The binder covered a largely helical surface of the maltose/galactoside acetyltransferase domain-containing protein from Alteromonas, where aromatic and aliphatic side chains lay alongside charged ones. The binder was a nanobody, numbered here sequentially along its chain rather than by an antibody scheme. Every structure and binding outcome below was computed, not measured.

Target: MSDNALFNDENWQLMTTGQWYQTNSKVLASFRREIKRQCQQFNQAQGERRKLLQRALLPNVEAVIGSHFASDYGFQIKSDGIFTAGEFLTILDGASVKIGVDTIIGDGVVITSVEHHKSPQARLQGWQKASPVIIGNRVTIGNGVTILPGAVIADDGVIKDGEIVGRR

Starting nanobody: QVQLVESGGGLVQAGGSLRLSCAASGFTYPPFAMAWYRQAPGKEREWVAAIIVLINIPKYADSVKGRFTISRDNAKNTVYLQMNSLKPEDTAVYYCYVVDSGDYWGQGTQVTVSA

Predicted complex (target, then binder):
């Protein structure tokens, strides 16, 4: 059994099992705040420091990633080989995000596994739900694409600039 | 004021084991990640293993998976590298590296694996 405070947190367990959770819980918010700080350092780093920061921030990923990368947790992103991404990639990995080998991602892409509650009151209170995103091998994702919670993109798919890809 | 002190290196026969330690001091906050690198003569320094402190998750280079284990003593800010089934190609100077707001490297400890 893990002794890690994050993995034992009620909201972590709700988030990772696809249930409604409080994104503003102290444990989740503190973790995301540290990841944000590390992303800032990664985006300013070069050379060996950048490689080590990428390994620590994205321990389950092999990738070439451009400037201004952002993520919520980092370690919920997984690749099955090397993918390439441009600048301003955002991956919100409340649920897992899997990216296949040789996939190419353009600039300004947002991949989100998280969604807000439909009720305005619940949304203001921080209720969210997370659904995994699966992106296959050799996918081409254009600039400015948004990939929504629960999306599945098959191998060899081509997503044109500006498209929004959702579940169904 | 940050200091990293590696220990545990030495000479060992192929198939043997060694345990490396890296004691980290002078940090105001727990570091983000702690790692081991190694450098063989005439080669580039290469990453061996890391532990991401906040989530206590170890990661390994493919060449050492199943043979090496990284672990951390949270109370002491000490990271360990248990090296089993050692091979001559593991011969290198092993360096502790700590990521925080800056880059911190230890001075290294020699590991020599004889055939």
């Amino acid at each position: 059994m893990s002794d890690n405070a994050l993995f034992n947190d009620e909201n972590w367990q709700l988030m990772t099992t696809g249930q409604w959770y409080q994104t503003n819980s102290k444990v989740l918010a503190s973790f995301r705040r540290e990841i944000k700080r590390q992303c800032q350092q990664f985006n300013q780093a070069q050379g060996e420091r950048r490689k080590l920061l990428q390994r620590a921030l994205l321990p389950n990923v092999e990738a070439v990633i451009g400037s201004h990368f952002a993520s919520d947790y980092g370690f919920q992103i997984k690749s099955d080989g090397i993918f390439t991404a441009g600048e301003f990639l955002t991956i919100l990995d409340g649920a897992s995000v899997k990216i296949g080998v040789d996939t190419i991602i353009g600039d300004g892409v947002v991949i989100t596994s998280v969604e807000h509650h439909k009720s305005p009151q619940a949304r203001l209170q921080g209720w969210q739900k997370a659904s995994p995103v699966i992106i296959g091998n050799r996918v081409t994702i254009g600039n400015g694409v948004t990939i929504l919670p629960g999306a599945v993109i098959a191998d060899d798919g081509v997503i044109k600039d500006g498209e929004i890809v959702g579940r169904r | 004021q940050v200091q990293l002190v590696e220990s545990g290196g030495g000479l060992v026969q192929a198939g043997g084991s060694l345990r490396l330690s890296c004691a980290a001091s002078g940090f105001t906050y727990p570091p983000f990640a702690m790692a081991w690198y190694r450098q063989a003569p005439g080669k580039e320094r290469e990453w061996v293993a890391a532990i991401i402190v906040l989530i206590n998750i170890p990661k390994y280079a493919d060449s050492v998976k199943g043979r090496f284990t990284i672990s951390r003593d949270n109370a002491k800010n000490t990271v360990y590298l248990q090296m089993n089934s050692l091979k001559p190609e593991d011969t290198a100077v092993y360096y502790c590296y700590v990521v925080d707001s800056g880059d911190y490297w230890g001075q290294g400890t020699q590991v020599t694996v004889s055939a």

At the outset, the binder's CDR2 lay against target Phe7, Phe31, Phe75 and Pro59. Its CDR1 reached target Gln38, while CDR3 and the framework covered target Glu48, Arg49, Leu52 and Leu53. Each variant was built on, and compared with, the best design so far, the incumbent.

After F32V/I55P/V99T, the binder was predicted to bind more loosely. Its Phe32 had rested against target Gln38, Ala56 and Leu57, Ile55 against the three phenylalanines, and Val99 against Leu52 and Leu53. The variant had no reliable pose, and no one edit could be blamed.

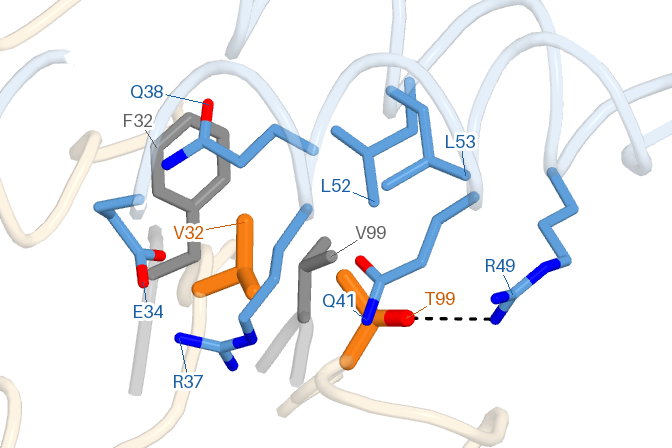
F32V and V99T near target Gln38, Leu52 and Leu53, with old side chains gray, new ones orange and target residues blue. These views use one predicted model apiece and draw its polar contacts as dashes; the description keeps to bonds found in a majority of the models.

The predicted effect of L54D/I55T/D100N on binding was negative. Binder Leu54 had touched target Phe31 and Glu34, while Asp100 only grazed Gln41 and Arg49. No trustworthy pose emerged. Polar groups may have suited the aromatic patch poorly, but the edits were not separated.

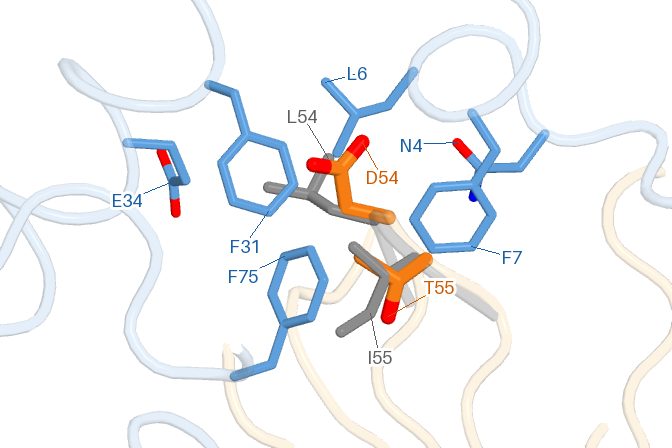
L54D and I55T, laid onto the earlier pose, near target Phe7, Phe31, Glu34 and Phe75.

As for F32Y, the binder ended up binding about as well as before in the model. The tyrosine hydrogen-bonded to target Arg37 and touched Gln41 and Leu53, keeping Gln38 but leaving Ala56 and Leu57. Binder Tyr37 lost its packing on target Glu48. Gains and losses apparently cancelled, and Phe32 stayed.

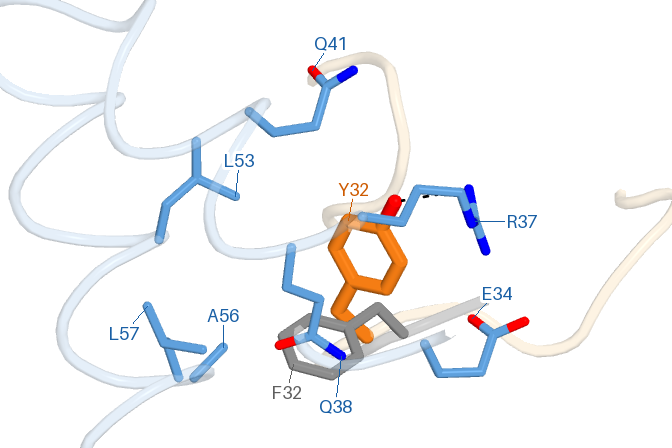
F32Y beside target Arg37, Gln38, Gln41 and Leu53.

Judged against the incumbent, S101Q reduced predicted binding. In CDR3, Ser101 had only brushed target Arg37, Gln41 and Arg49. The longer glutamine left the pose uncertain, so contacts offered no explanation.

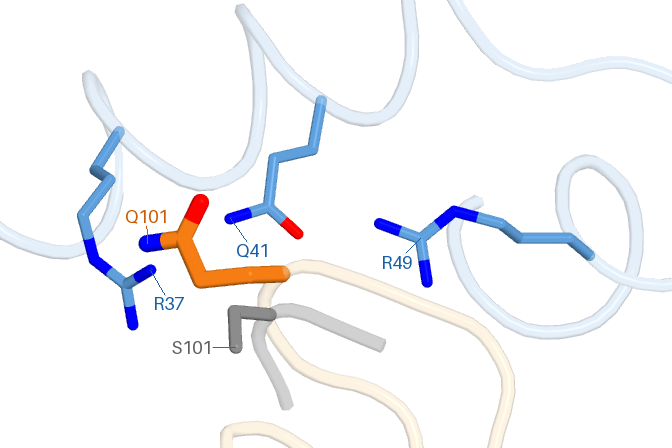
S101Q near target Arg37, Gln41 and Arg49.

After D100G, the binder was predicted to bind tighter, and this variant became the incumbent. Where Asp100 had made only glancing contacts, Gly100 formed a backbone hydrogen bond to target Arg49. Glycine's flexibility may have let CDR3 settle against the arginine.

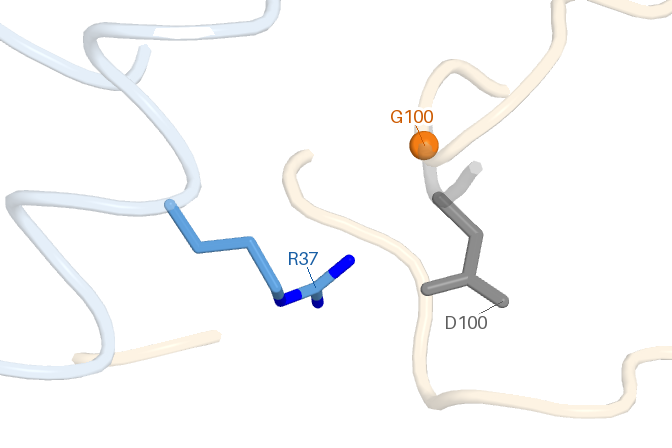
D100G with target Arg37.

The modelled effect of F32L was strongly negative. In the incumbent, Phe32 lay against target Arg37, Gln38, Gln41 and Leu53, whereas leucine gave no dependable pose. Both are hydrophobic, so shape may have mattered, though the cause remained unclear.

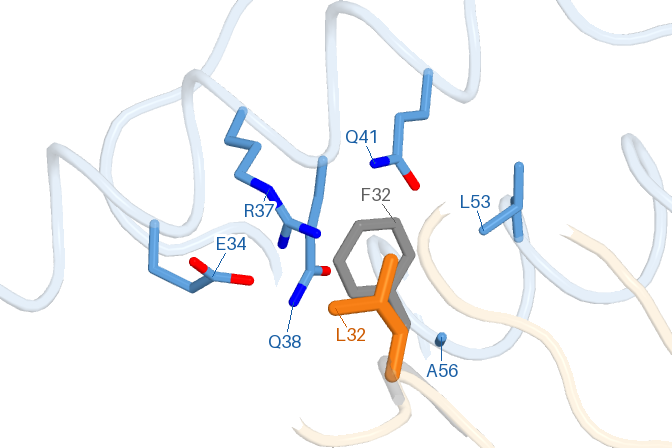
F32L near target Arg37, Gln38, Gln41 and Leu53.

As for D103Y, the binder ended up with far worse predicted binding. Its Asp103 still touched target Arg49, although their initial salt bridge was absent from the incumbent. The variant could not be placed with confidence; perhaps the ring was too bulky here.

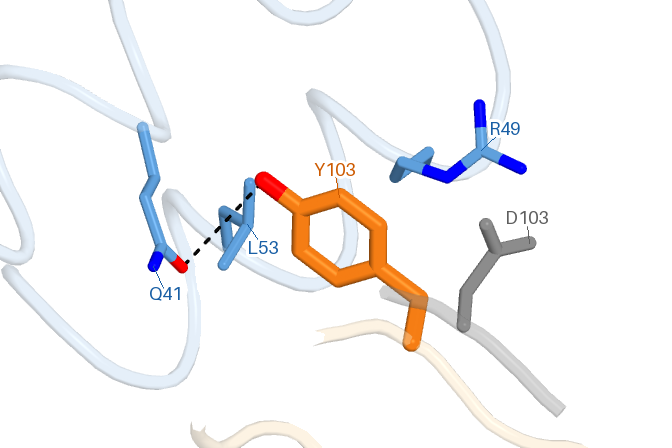
D103Y near target Gln41, Arg49 and Leu53.

Against the incumbent, L54I brought a reduction in computed binding. Isoleucine kept the contacts with target Phe31 and Glu34 but lost the backbone hydrogen bond to Asn4, and binder Ile55 came away from target Phe7. Branching next to the backbone may have shifted the tip of CDR2.

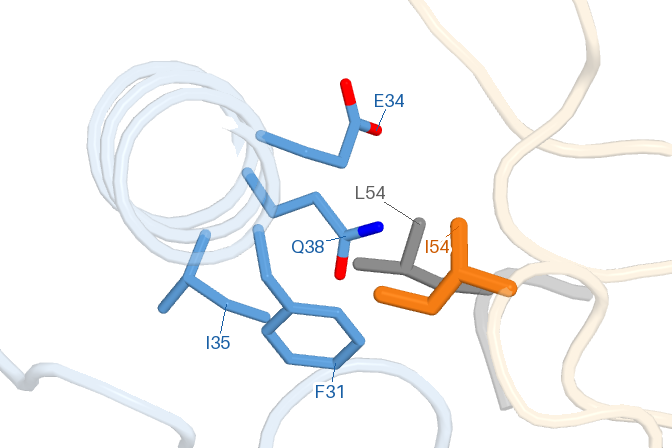
L54I beside target Phe31, Glu34 and Ile35.

After D103E, the binder was expected to bind more loosely. Glutamate touched target Arg49 just as aspartate had, so the contacts did not explain the decline. Lengthening the acid produced no salt bridge.

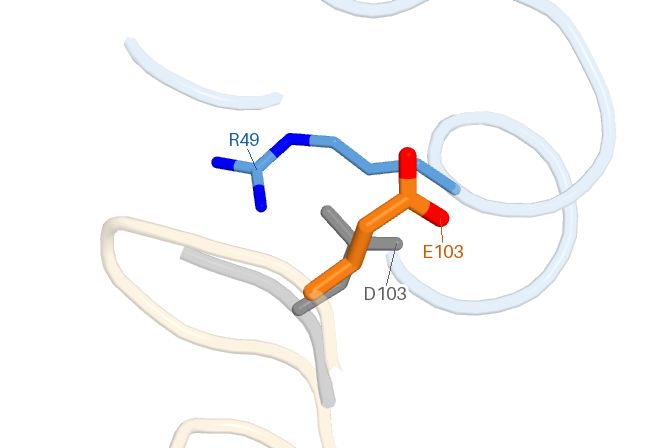
D103E beside target Arg49.

The predicted effect of S101D was positive, and the edit was kept. Ser101, which by then made a backbone hydrogen bond to target Arg49, gave way to an aspartate forming a salt bridge with Arg37. Binder Val99 also reached target Arg49. A short acid apparently offered the charge pairing that neither serine nor glutamine could.

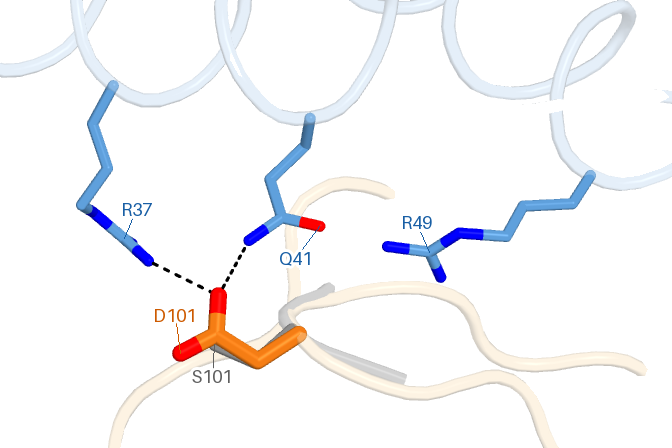
S101D near target Arg37, Gln41 and Arg49.

As for D103S, the binder ended up binding far better in the model, giving a new incumbent. Serine still touched target Arg49. Binder Tyr97 gained contact with that arginine as Val99 lost it, and framework Trp105 reached target Glu48. With tyrosine and glutamate both unfavorable, the inference was that a small side chain let neighboring residues close in.

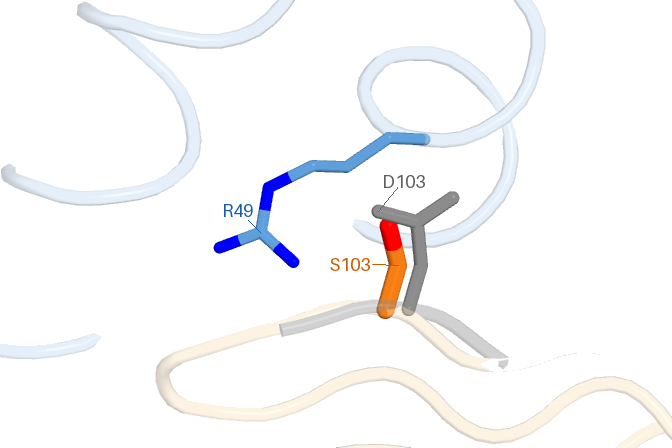
D103S beside target Arg49.

Judged against the incumbent, F32V/I55V/I57L was neutral for predicted binding and was not kept. Val32 held target Gln38 and Leu53 but lost Arg37 and Gln41, and Val55 lost Phe7. In return, binder Leu57 reached target Pro59, Val99 regained Arg49, and Asp101 hydrogen-bonded to Gln41. These gains may have offset the smaller side chains.

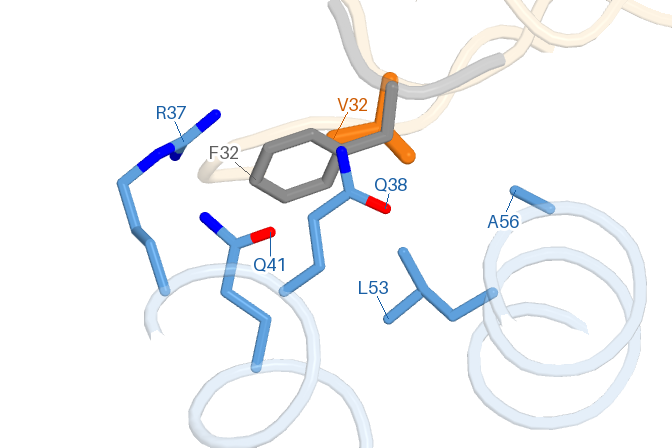
F32V near target Arg37, Gln38, Gln41 and Leu53.

After Y29W, the binder was predicted to bind as before. In CDR1, Tyr29 had only skimmed target Arg37, and tryptophan made no lasting contact. The position seemed peripheral, and tyrosine stayed.

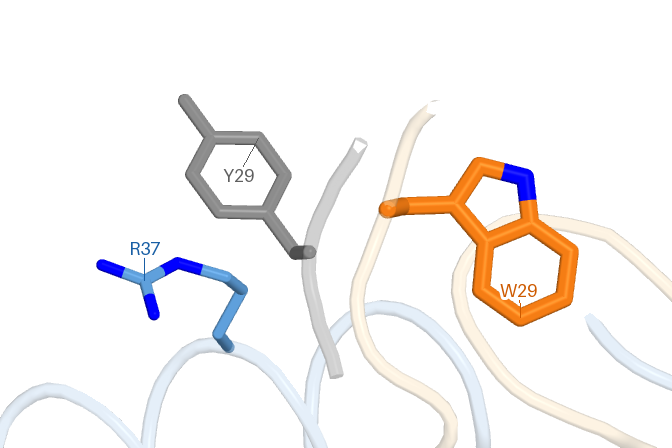
Y29W with target Arg37.

The computed effect of I52R was strongly negative. Arginine kept isoleucine's contact with target Ala56 and hydrogen-bonded to the backbones of Ala56 and Tyr73, while binder Ile57 gained target Pro59 and Phe75. However, binder Leu54 lost its hold on target Asn4 and Ile35, and binder Tyr37 its packing on Glu48. Fitting a long, charged group into largely nonpolar surroundings probably cost more than the new bonds repaid.

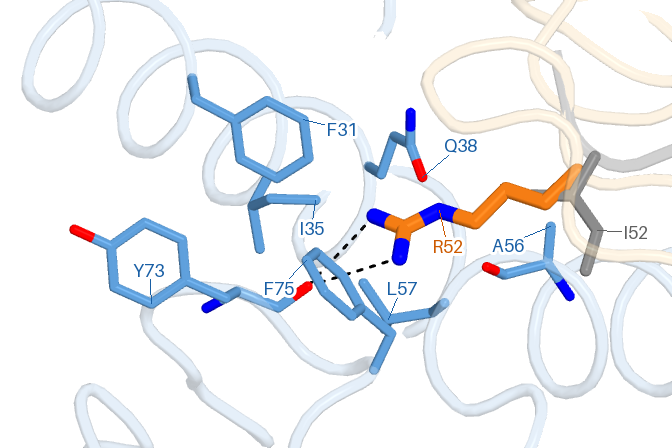
I52R among target Ile35, Ala56, Tyr73 and Phe75.

As for G100A, the binder ended up with worse predicted binding. The backbone hydrogen bond to target Arg49 survived, and binder Val99 gained contact with that residue, so no lost contact explained the result. As with aspartate, a side chain here may have restricted the loop's shape.

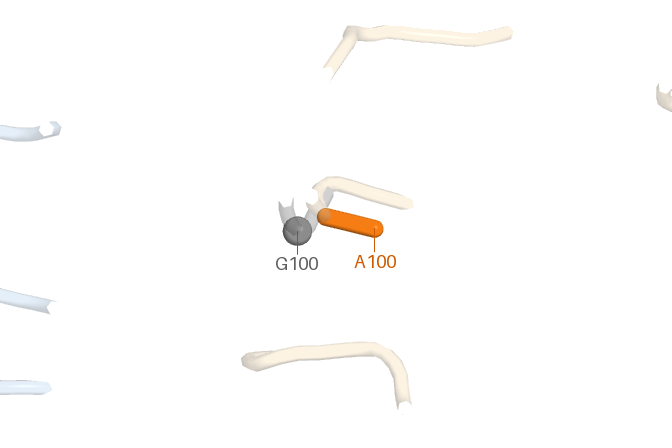
G100A, with no target residue close enough to be drawn.

Against the incumbent, P30S/F32I/I57L improved predicted binding, and all three edits were kept. Ser30 grazed target Arg37, where proline had made no steady contact. Ile32 retained target Gln38, Gln41 and Leu53 but not Arg37, and binder Leu57 added contact with target Pro59. Binder Leu54 lost its hydrogen bond to target Asn4, which was thus apparently dispensable. No single edit could be credited.

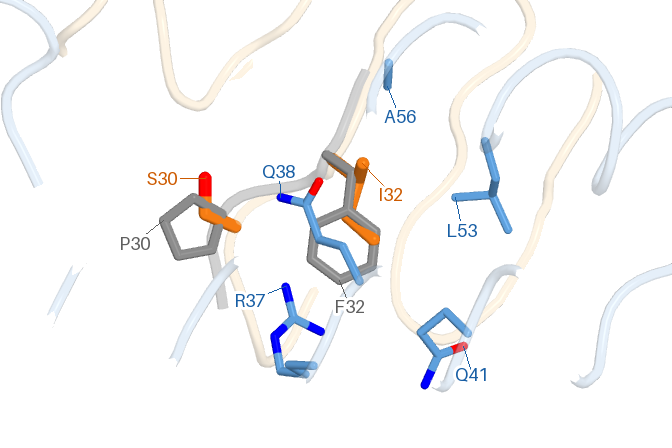
F32I and P30S near target Arg37, Gln38, Gln41 and Leu53.

After I55M, the binder was expected to bind as before. Methionine kept target Phe7 and Phe75 but lost Phe31. Binder Ile32 gained target Arg37, while Leu54 lost target Ile35. Another hydrophobic side chain seemed tolerable here, but Ile55 stayed.

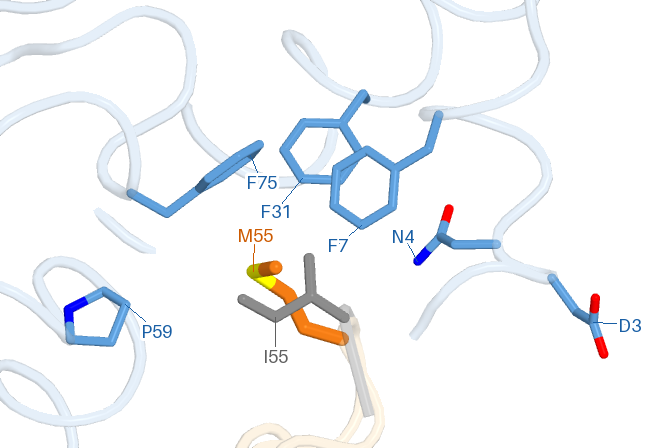
I55M among target Phe7, Phe31 and Phe75.

The best design overall carried P30S/F32I/I57L/D100G/S101D/D103S. It had a confidently modelled interface and was predicted to bind far better than the starting nanobody.

Final nanobody: QVQLVESGGGLVQAGGSLRLSCAASGFTYSPIAMAWYRQAPGKEREWVAAIIVLINLPKYADSVKGRFTISRDNAKNTVYLQMNSLKPEDTAVYYCYVVGDGSYWGQGTQVTVSA

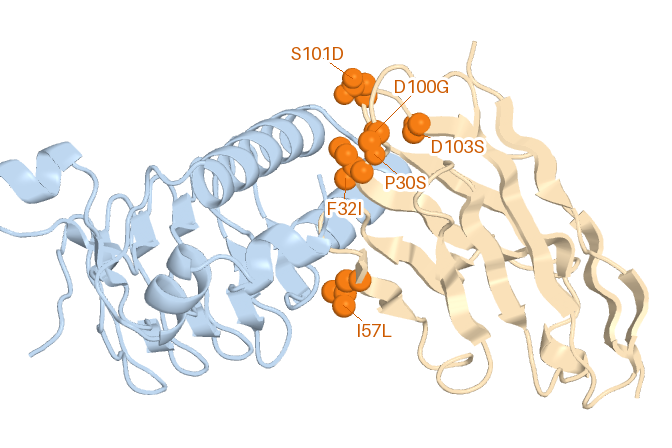
The whole final complex, with the target pale blue, the binder pale orange and side chains that differ from the start as orange spheres.

For this target, the predictions favored a hydrophobic CDR2: binder Leu54 and Ile55 against the phenylalanine patch, and Ile52 and Leu57 by target Ala56 and Pro59. At binder position 32, phenylalanine, tyrosine or, alongside other edits, isoleucine or valine served against target Gln38 and Leu53. Binder Tyr97 and Val99 covered target Leu52, with framework Tyr37 and Trp105 at target Glu48.

The clearest predicted gains came from a compact CDR3, with Gly100 and Gly102 offering their backbones to target Arg49, a small Ser103 beside it, and Asp101 pairing with target Arg37. On the binder, the predictions argued against leucine at 32, arginine at 52, isoleucine at 54, a side chain at 100, glutamine at 101, and bulky or acidic residues at 103.